This target is a nucleotidyltransferase domain-containing protein from *Candidatus* Jordarchaeia archaeon. The starting binder was a nanobody, a single antibody domain whose loops CDR1, CDR2 and CDR3 usually do the binding. Residues are numbered sequentially along each chain as shown, not by an antibody scheme.

Target sequence: MPGLELTSEVLKRLKTFFDKIEDLDFVVVYGSFARGDSTPTSDIDLALKFHTQTNYSKVSKIIMDLAKNLQVVEDRIDLLPLQEDLPIELLFKIVRDGIFITGNHESYKKFRDKTISMYLDFKLFKEKLKLQEKYLKTLIAETSPKPQK

Starting nanobody: QVQLVESGGGLVQAGGSLRLSCAASGRTLDDYAIGWFRQAPGKEREIVGAIRWSDGSTYYADSVRGRVTISRDYAQNTVYLQMNSLKPEDTAVYYCAATRYWSKTALRHPLAYKYWGQGTQVTVSS

Computed backbone of the complex, before any changes:
Amino acid sequence: MPGLELTSEVLKRLKTFFDKIEDLDFVVVYGSFARGDSTPTSDIDLALKFHTQTNYSKVSKIIMDLAKNLQVVEDRIDLLPLQEDLPIELLFKIVRDGIFITGNHESYKKFRDKTISMYLDFKLFKEKLKLQEKYLKTLIAETSPKPQK
Amino acid sequence: QVQLVESGGGLVQAGGSLRLSCAASGRTLDDYAIGWFRQAPGKEREIVGAIRWSDGSTYYADSVRGRVTISRDYAQNTVYLQMNSLKPEDTAVYYCAATRYWSKTALRHPLAYKYWGQGTQVTVSS
Repeated sequence: MPGLELTSEVLKRLKTFFDKIEDLDFVVVYGSFARGDSTPTSDIDLALKFHTQTNYSKVSKIIMDLAKNLQVVEDRIDLLPLQEDLPIELLFKIVRDGIFITGNHESYKKFRDKTISMYLDFKLFKEKLKLQEKYLKTLIAETSPKPQK
Repeated sequence: QVQLVESGGGLVQAGGSLRLSCAASGRTLDDYAIGWFRQAPGKEREIVGAIRWSDGSTYYADSVRGRVTISRDYAQNTVYLQMNSLKPEDTAVYYCAATRYWSKTALRHPLAYKYWGQGTQVTVSS
């Protein structure tokens, strides 16, 4: 199967497709497809923020219809419904690489700004724990009996 | 509330096979995917593969592709991990977990999973 690249024509096609879905707050493309470093086997990674709760059936139908529109197999499309309980590291990668496709741009900006703020807090917390763990390992090694053979 | 219990772990020789089971109870799995993770000593927990409960669609990590099969028994509310051609590098504690996300991107992340089993030890001797 030939690779699909993220061109202005593909962006317009995605926008036209998602504009028909009323329950969407915004749509973002991310991952290797958005970065321009995808391979012929790379997924098309899309993050969708819905106004209402979604379910598997709704997401599956969107995947099926989009795959038909883009003339790719369904396995090439990965749709991630955005919710705040997703890992912050994942949410950050989405906004870092993300290209806004359509929807409420102000909602996306608020989501992006909140995600970046939360990620920076998380990163600082991880660094603090890493330093504490290193200190504890040093202390344990200094006070531990040496193993007998 | 979903409760998950793994079983089927043990000691196996390299090249051998083992089938792990993940029995679920508490509520219906219709909106969930069940992932299998493993954690070797000193390493981070990593995805092995997952199955979407409603339609049986599967995902496998590249490191195990071709050697594992995930299946479900809808009537028994149980998910299986069949592992073949086992290597010493497969030695780990294996966990099953449940998530309501269906994307491959989320399936790889342990923090996207709300419910976890206790784990079962698999040891592959050389």

Structures and binding effects alike were computed, the latter by scoring modelled interfaces; nothing was measured.

In the starting model, CDR3 did most of the work. The binder's K104 formed salt bridges with target residues D43 and D75 and also hydrogen-bonded to the backbone of D75. Its neighbor T105 hydrogen-bonded to Y30 and D78 and packed against Y30 and L90, while S103 hydrogen-bonded to D78 and lay against L80. Y101 covered L80, Q83, D85 and L86, with a hydrogen bond to D85. Farther along the loop, H109, L111 and A112 gathered on P87. CDR2 contributed R52, S54 and D55, all against Y56. This design was the first reference.

**Variant 1: K104G + A112I**

Affinity after K104G + A112I was predicted to stand far below that of the reference, which was kept. K104 had held the acidic pair D43 and D75, and A112 had rested on P87. The variant gave no trustworthy pose, so its new contacts are unknown. Glycine has no side chain to carry a positive charge, a likely handicap beside two acids, though the share due to A112I cannot be separated.

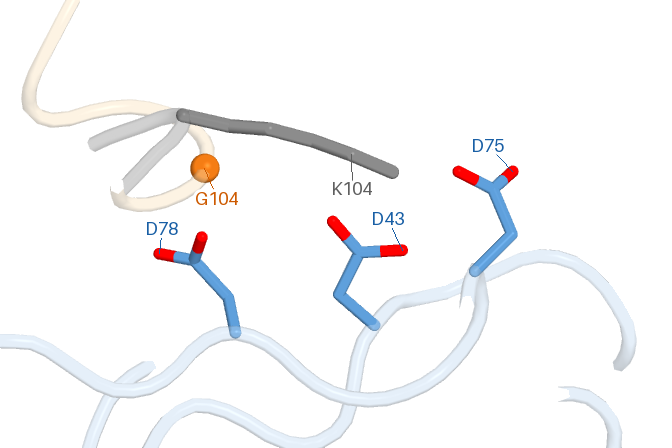
Close-up of K104G laid onto the earlier design's pose, with the old side chain in gray, the new one in orange and target residues D43, D75 and D78 in blue. Only one of the repeated predictions is pictured each time, with dashes for its possible hydrogen bonds; the text goes by what most predictions agree on, which may be fewer bonds.

**Variant 2: R52F + Y101W**

Scoring R52F + Y101W suggested far poorer predicted binding to the target, and the reference stood. R52 had packed on the target's Y56, and Y101 had combined broad contact across L80, Q83, D85 and L86 with its hydrogen bond to D85. No reliable placement emerged for either new residue. Tryptophan is aromatic too, but it is larger and lacks tyrosine's hydroxyl, which may have mattered here; R52F could equally have contributed.

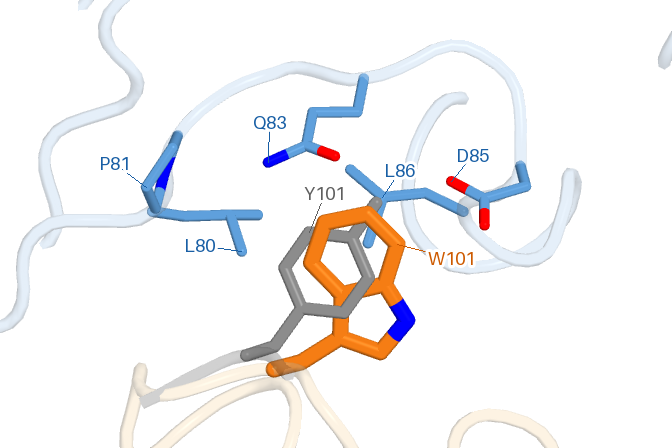
Close-up of Y101W beside target residues L80, P81, Q83, D85 and L86.

**Variant 3: R52N + K104S**

R52N + K104S was scored next. The predicted verdict was a large loss, so the reference did not change. The substitutions touched R52, on Y56, and K104, at D43, D75 and D78. The model could not settle on a dependable interface. Serine is polar but uncharged, so it could not have replaced lysine's salt bridges; that is a plausible reason, not an isolated one.

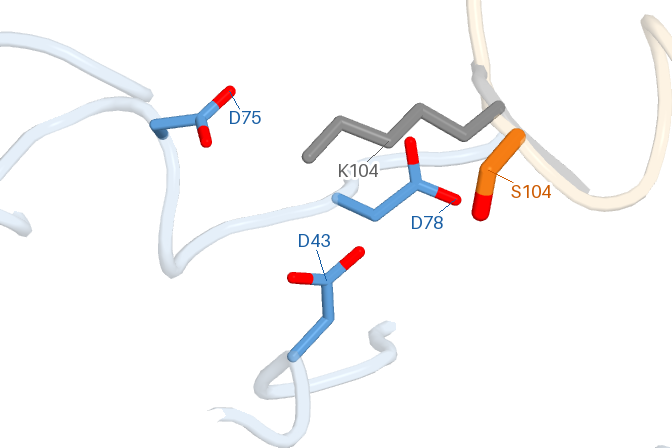
Close-up of K104S laid onto the earlier design's pose, near target residues D43, D75 and D78.

**Variant 4: T105N + L111W**

The T105N + L111W change seemed, by prediction, to hurt badly, and it was not carried forward. T105 had joined hydrogen bonds to Y30 and D78 with packing on Y30 and L90; L111 had sat on P87. With no confident arrangement of the variant, the replacement contacts cannot be read. Asparagine keeps polarity but lacks threonine's methyl group, and tryptophan is much bulkier than leucine. Either difference may have been at fault.

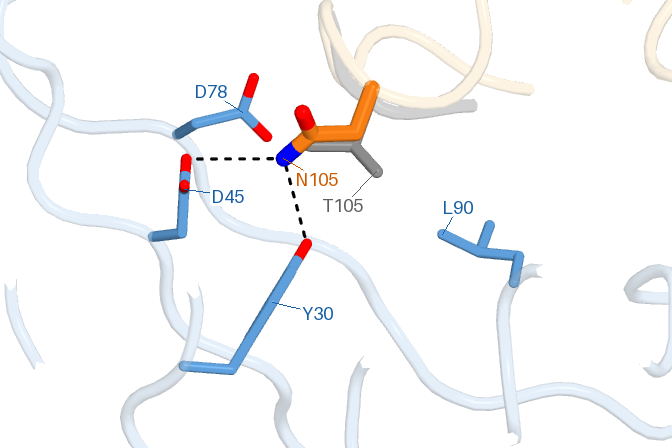
Close-up of T105N with target residues Y30, D45, D78 and L90.

**Variant 5: R100H + Y101A**

In the event of R100H + Y101A, the prediction was that affinity would probably decrease sharply, and the reference was retained. R100 had made no steady contact with the target, whereas Y101 had spanned L80, Q83, D85 and L86. The variant's pose was too uncertain to interpret. Alanine offers neither an aromatic ring nor a hydroxyl, which probably left this region poorly covered, although R100H was changed at the same time.

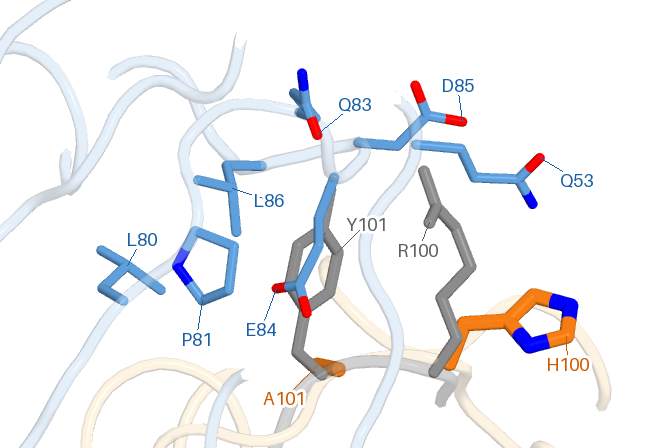
Close-up of Y101A and R100H, with target residues Q53, L80, P81, Q83, E84, D85 and L86.

**Variant 6: H109N + A112V**

Here H109N + A112V was examined. Predicted binding to the target was enhanced by it, and this design became the new reference. H109 had packed on P87; N109 only grazed P87 and L90. V112 still packed on P87, as A112 had, while T105 lost its packing on L90. Valine's larger nonpolar surface may have suited the proline, but the pair was tested together and the contact list alone does not account for the gain.

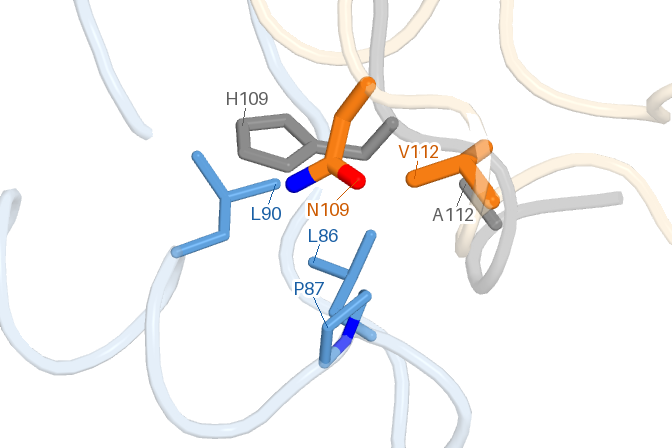
Close-up of H109N and A112V near target residues L86, P87 and L90.

**Variant 7: Y59L + S103R**

Affinity after Y59L + S103R was predicted to stand far below that of the reference, so neither substitution was kept. Y59, in CDR2, had no steady target contact. S103 had hydrogen-bonded to D78 and packed on L80. No credible pose was returned. Arginine's positive charge might look attractive near D78, but its side chain is far larger than serine's, and that bulk may have been the obstacle.

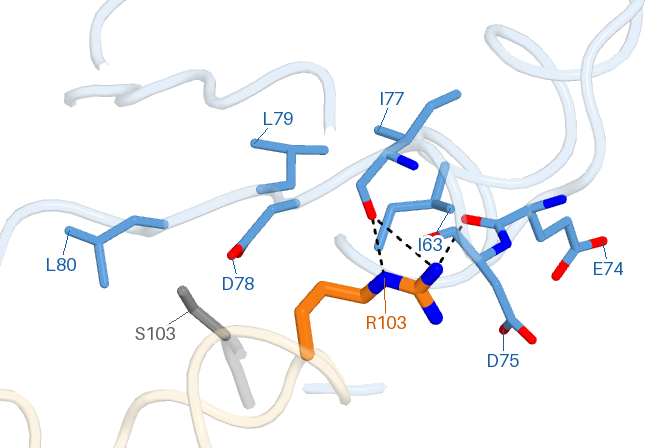
Close-up of S103R, with target residues I63, E74, D75, I77, D78, L79 and L80.

**Variant 8: Y59N + Y101R**

Scoring Y59N + Y101R suggested far poorer predicted binding, and the reference held. Y59 still lacked a direct contact with the target, while Y101 covered L80, Q83, D85 and L86. The modelled variant had no well-defined interface. Arginine could in principle attract D85, but it is not aromatic, and charge alone may be a weak substitute on so mixed a surface. The role of Y59N remains unresolved.

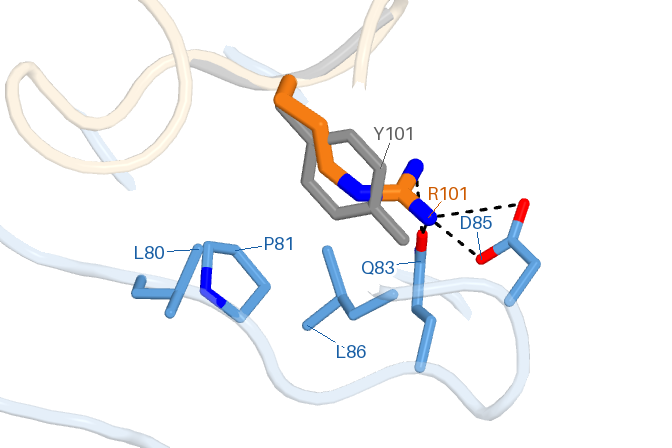
Close-up of Y101R beside target residues L80, P81, Q83, D85 and L86.

**Variant 9: L111N + Y113S**

L111N + Y113S was scored against the reference. The predicted verdict was a gain, and the pair was carried forward. N111 still packed on P87, as L111 had, and position 113 touched nothing steadily before or after. Elsewhere, T105 regained packing on L90 and V112 reached L86, while D55 lost its hydrogen bond and packing with Y56. With gains and losses both present, the contacts do not clearly explain the improvement.

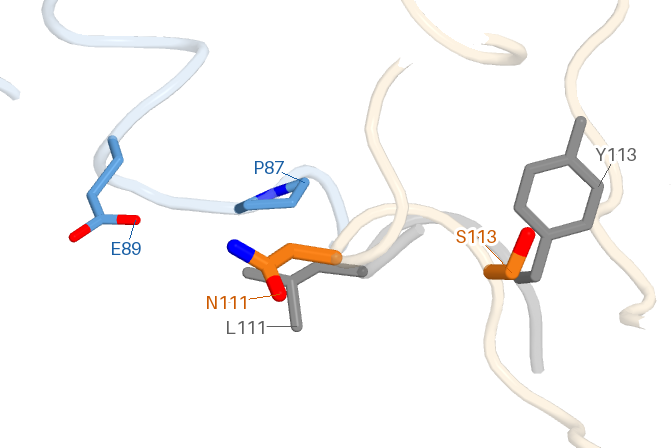
Close-up of L111N and Y113S, with target residues P87 and E89.

**Variant 10: Y101L + V112I**

The Y101L + V112I change seemed, by prediction, to hurt, and the reference was unchanged. I112 kept V112's packing on L86 and P87. L101, however, made only light contact with L80, Q83 and L86, and the hydrogen bond to D85 was gone. Leucine's side chain cannot hydrogen-bond, which fits the loss, though the two substitutions were not tested apart.

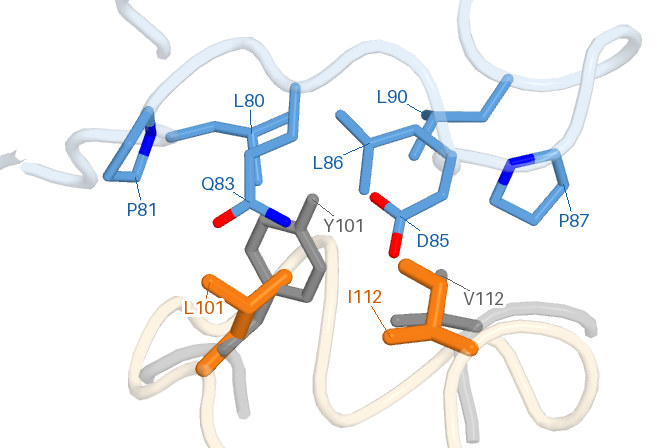
Close-up of Y101L and V112I, with target residues L80, P81, Q83, D85, L86, P87 and L90.

**Variant 11: G56A + S57R**

In the event of G56A + S57R, the prediction was that affinity would probably increase, and this design became the reference. Neither CDR2 position had touched the target steadily. A56 still did not, but R57 came lightly against E74, and the backbone of A33 in CDR1 gained a hydrogen bond to Y56. Opposite charges on R57 and E74 may have helped, though the contact was slight and G56A came with it.

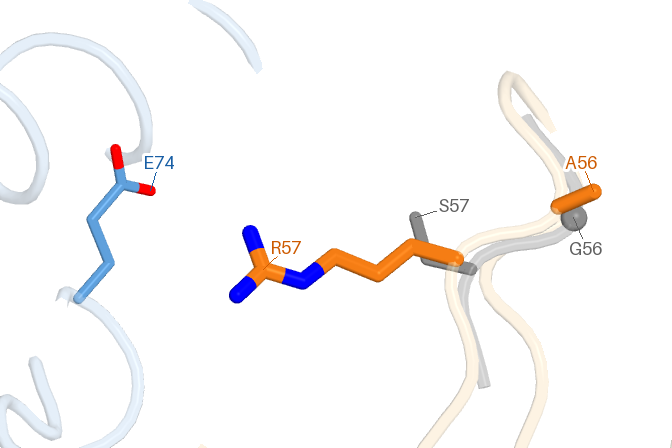
Close-up of S57R and G56A near target residue E74.

**Variant 12: N109L + V112R**

Here N109L + V112R was examined. Predicted binding was greatly diminished by it, and the reference remained. N109 had only brushed L90, whereas V112 had packed on L86 and P87. The variant's placement could not be trusted. A charged arginine is a doubtful match for that largely nonpolar pair, but N109L may also have played a part.

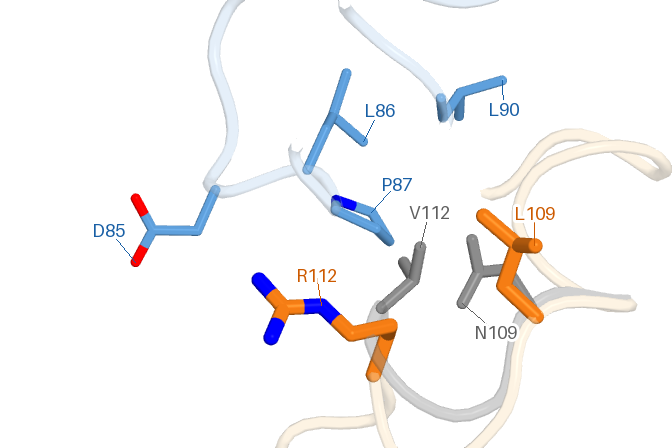
Close-up of V112R and N109L, with target residues D85, L86, P87 and L90.

**Variant 13: T105S + N109Q**

Affinity after T105S + N109Q was predicted to stand far below that of the reference, which was kept. S105 preserved the hydrogen bonds to Y30 and D78 but lost the packing on Y30 and L90. Q109 lightly met P87 and L90. The D31 backbone hydrogen bond to Y56 and V112's packing on L86 also disappeared. Serine lacks threonine's methyl group, a plausible cause of the lost packing.

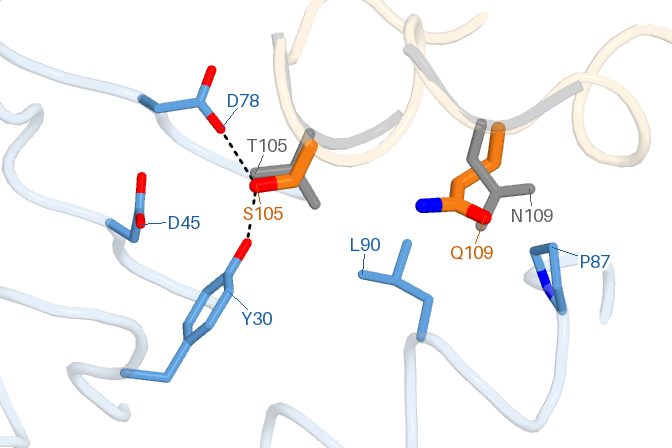
Close-up of T105S and N109Q, with target residues Y30, D45, D78, P87 and L90.

**Variant 14: Y101L + W102I**

Scoring Y101L + W102I suggested far poorer predicted binding, and the reference stood. L101 packed only on P81, giving up Y101's broader surface and its hydrogen bond to D85. I102 still packed on Y56, as W102 had. Backbone hydrogen bonds from D31 and A33 to Y56 were lost, as was R52's hydrogen bond to S60. Leucine's lack of a polar group may explain part of this result.

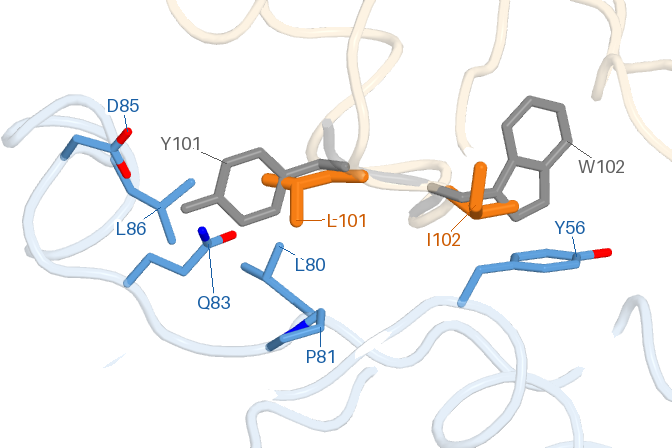
Close-up of Y101L and W102I, with target residues Y56, L80, P81, Q83, D85 and L86.

**Variant 15: R100E + T105I**

R100E + T105I was scored. The predicted verdict was a loss, and the reference did not change. E100 kept the backbone hydrogen bond to Y56 that R100 had made. I105 packed on Y30, L90 and K93 but lost every hydrogen bond to Y30 and D78. R57 gained a salt bridge with D75, while the D31–Y56, R52–S60 and K104–D75 backbone hydrogen bonds vanished. Isoleucine's nonpolar side chain could not replace threonine's polar contacts, a likely contributor.

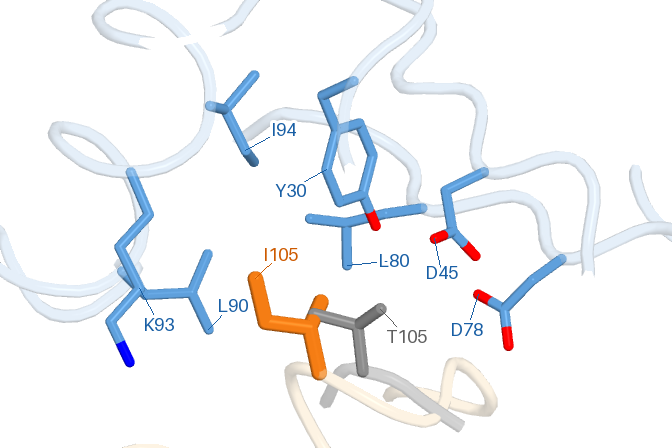
Close-up of T105I, with target residues Y30, D45, D78, L80, L90, K93 and I94.

**Variant 16: S103N + N109Q**

The S103N + N109Q change seemed, by prediction, to hurt badly, and it was not adopted. N103 kept the hydrogen bond to D78 and packed on both L79 and L80. Q109 had no steady contact. Hydrogen bonds from D31 and A33 to Y56, and from R52 to S60, were lost. Asparagine is larger than serine, which may have disturbed the fit, but the local contacts do not explain so large a drop.

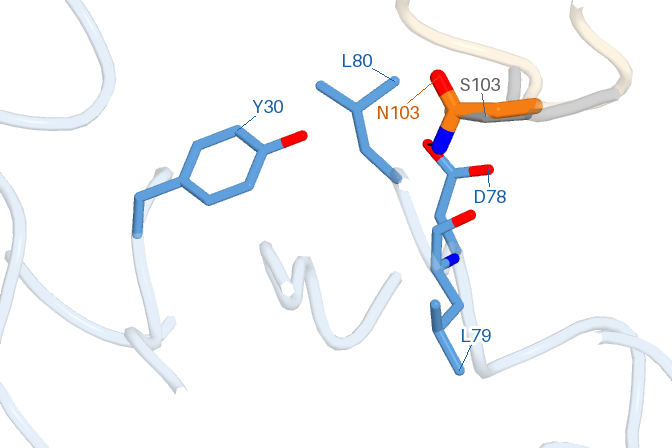
Close-up of S103N, with target residues Y30, D78, L79 and L80.

**The best design**

The best design was the reference set by variant 11. It carried H109N, A112V, L111N, Y113S, G56A and S57R, and was predicted to bind far better than the start, with a confidently modelled interface.

Final nanobody: QVQLVESGGGLVQAGGSLRLSCAASGRTLDDYAIGWFRQAPGKEREIVGAIRWSDARTYYADSVRGRVTISRDYAQNTVYLQMNSLKPEDTAVYYCAATRYWSKTALRNPNVSKYWGQGTQVTVSS

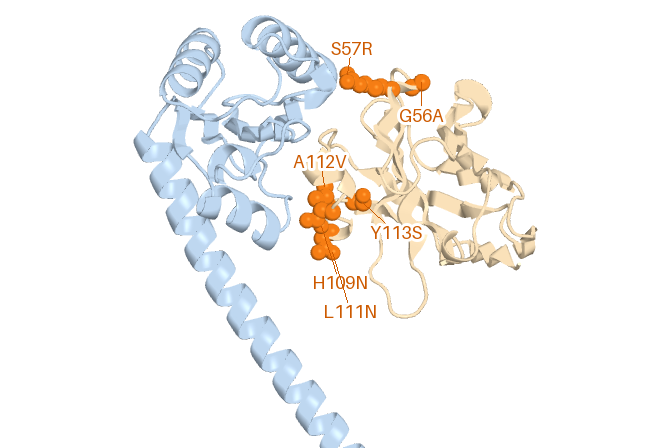
The whole final complex, with the target in pale blue, the binder in pale orange and the side chains that differ from the start shown as orange spheres.

**What this target wants from a binder**

The predictions favor a CDR3 that meets the target's acidic patch and its neighboring nonpolar surface together. At position 104, they favor lysine facing D43 and D75; both uncharged replacements fared far worse, each alongside another change. At 101, tyrosine outperformed tryptophan, alanine, arginine and leucine in every combination tried, which supports an aromatic side chain with a hydroxyl over L80, Q83, L86 and D85.

At 105, threonine's mix of polar and nonpolar character is favored: serine kept the hydrogen bonds but lost packing, isoleucine did the reverse, and asparagine also fared poorly. At 103, small, polar serine is the safer choice beside D78 and L80. Near L86 and P87, valine at 112 looks suitable and arginine a poor risk, while asparagine was accepted at 111.

Around Y56, arginine at 52 and tryptophan at 102 are worth keeping, though their replacements were never tested alone. Asparagine at 109 and arginine at 57 belong to the best design, but their separate contributions are unknown. Above all, the predictions advise against trading away K104's charge or Y101's combined ring and hydroxyl.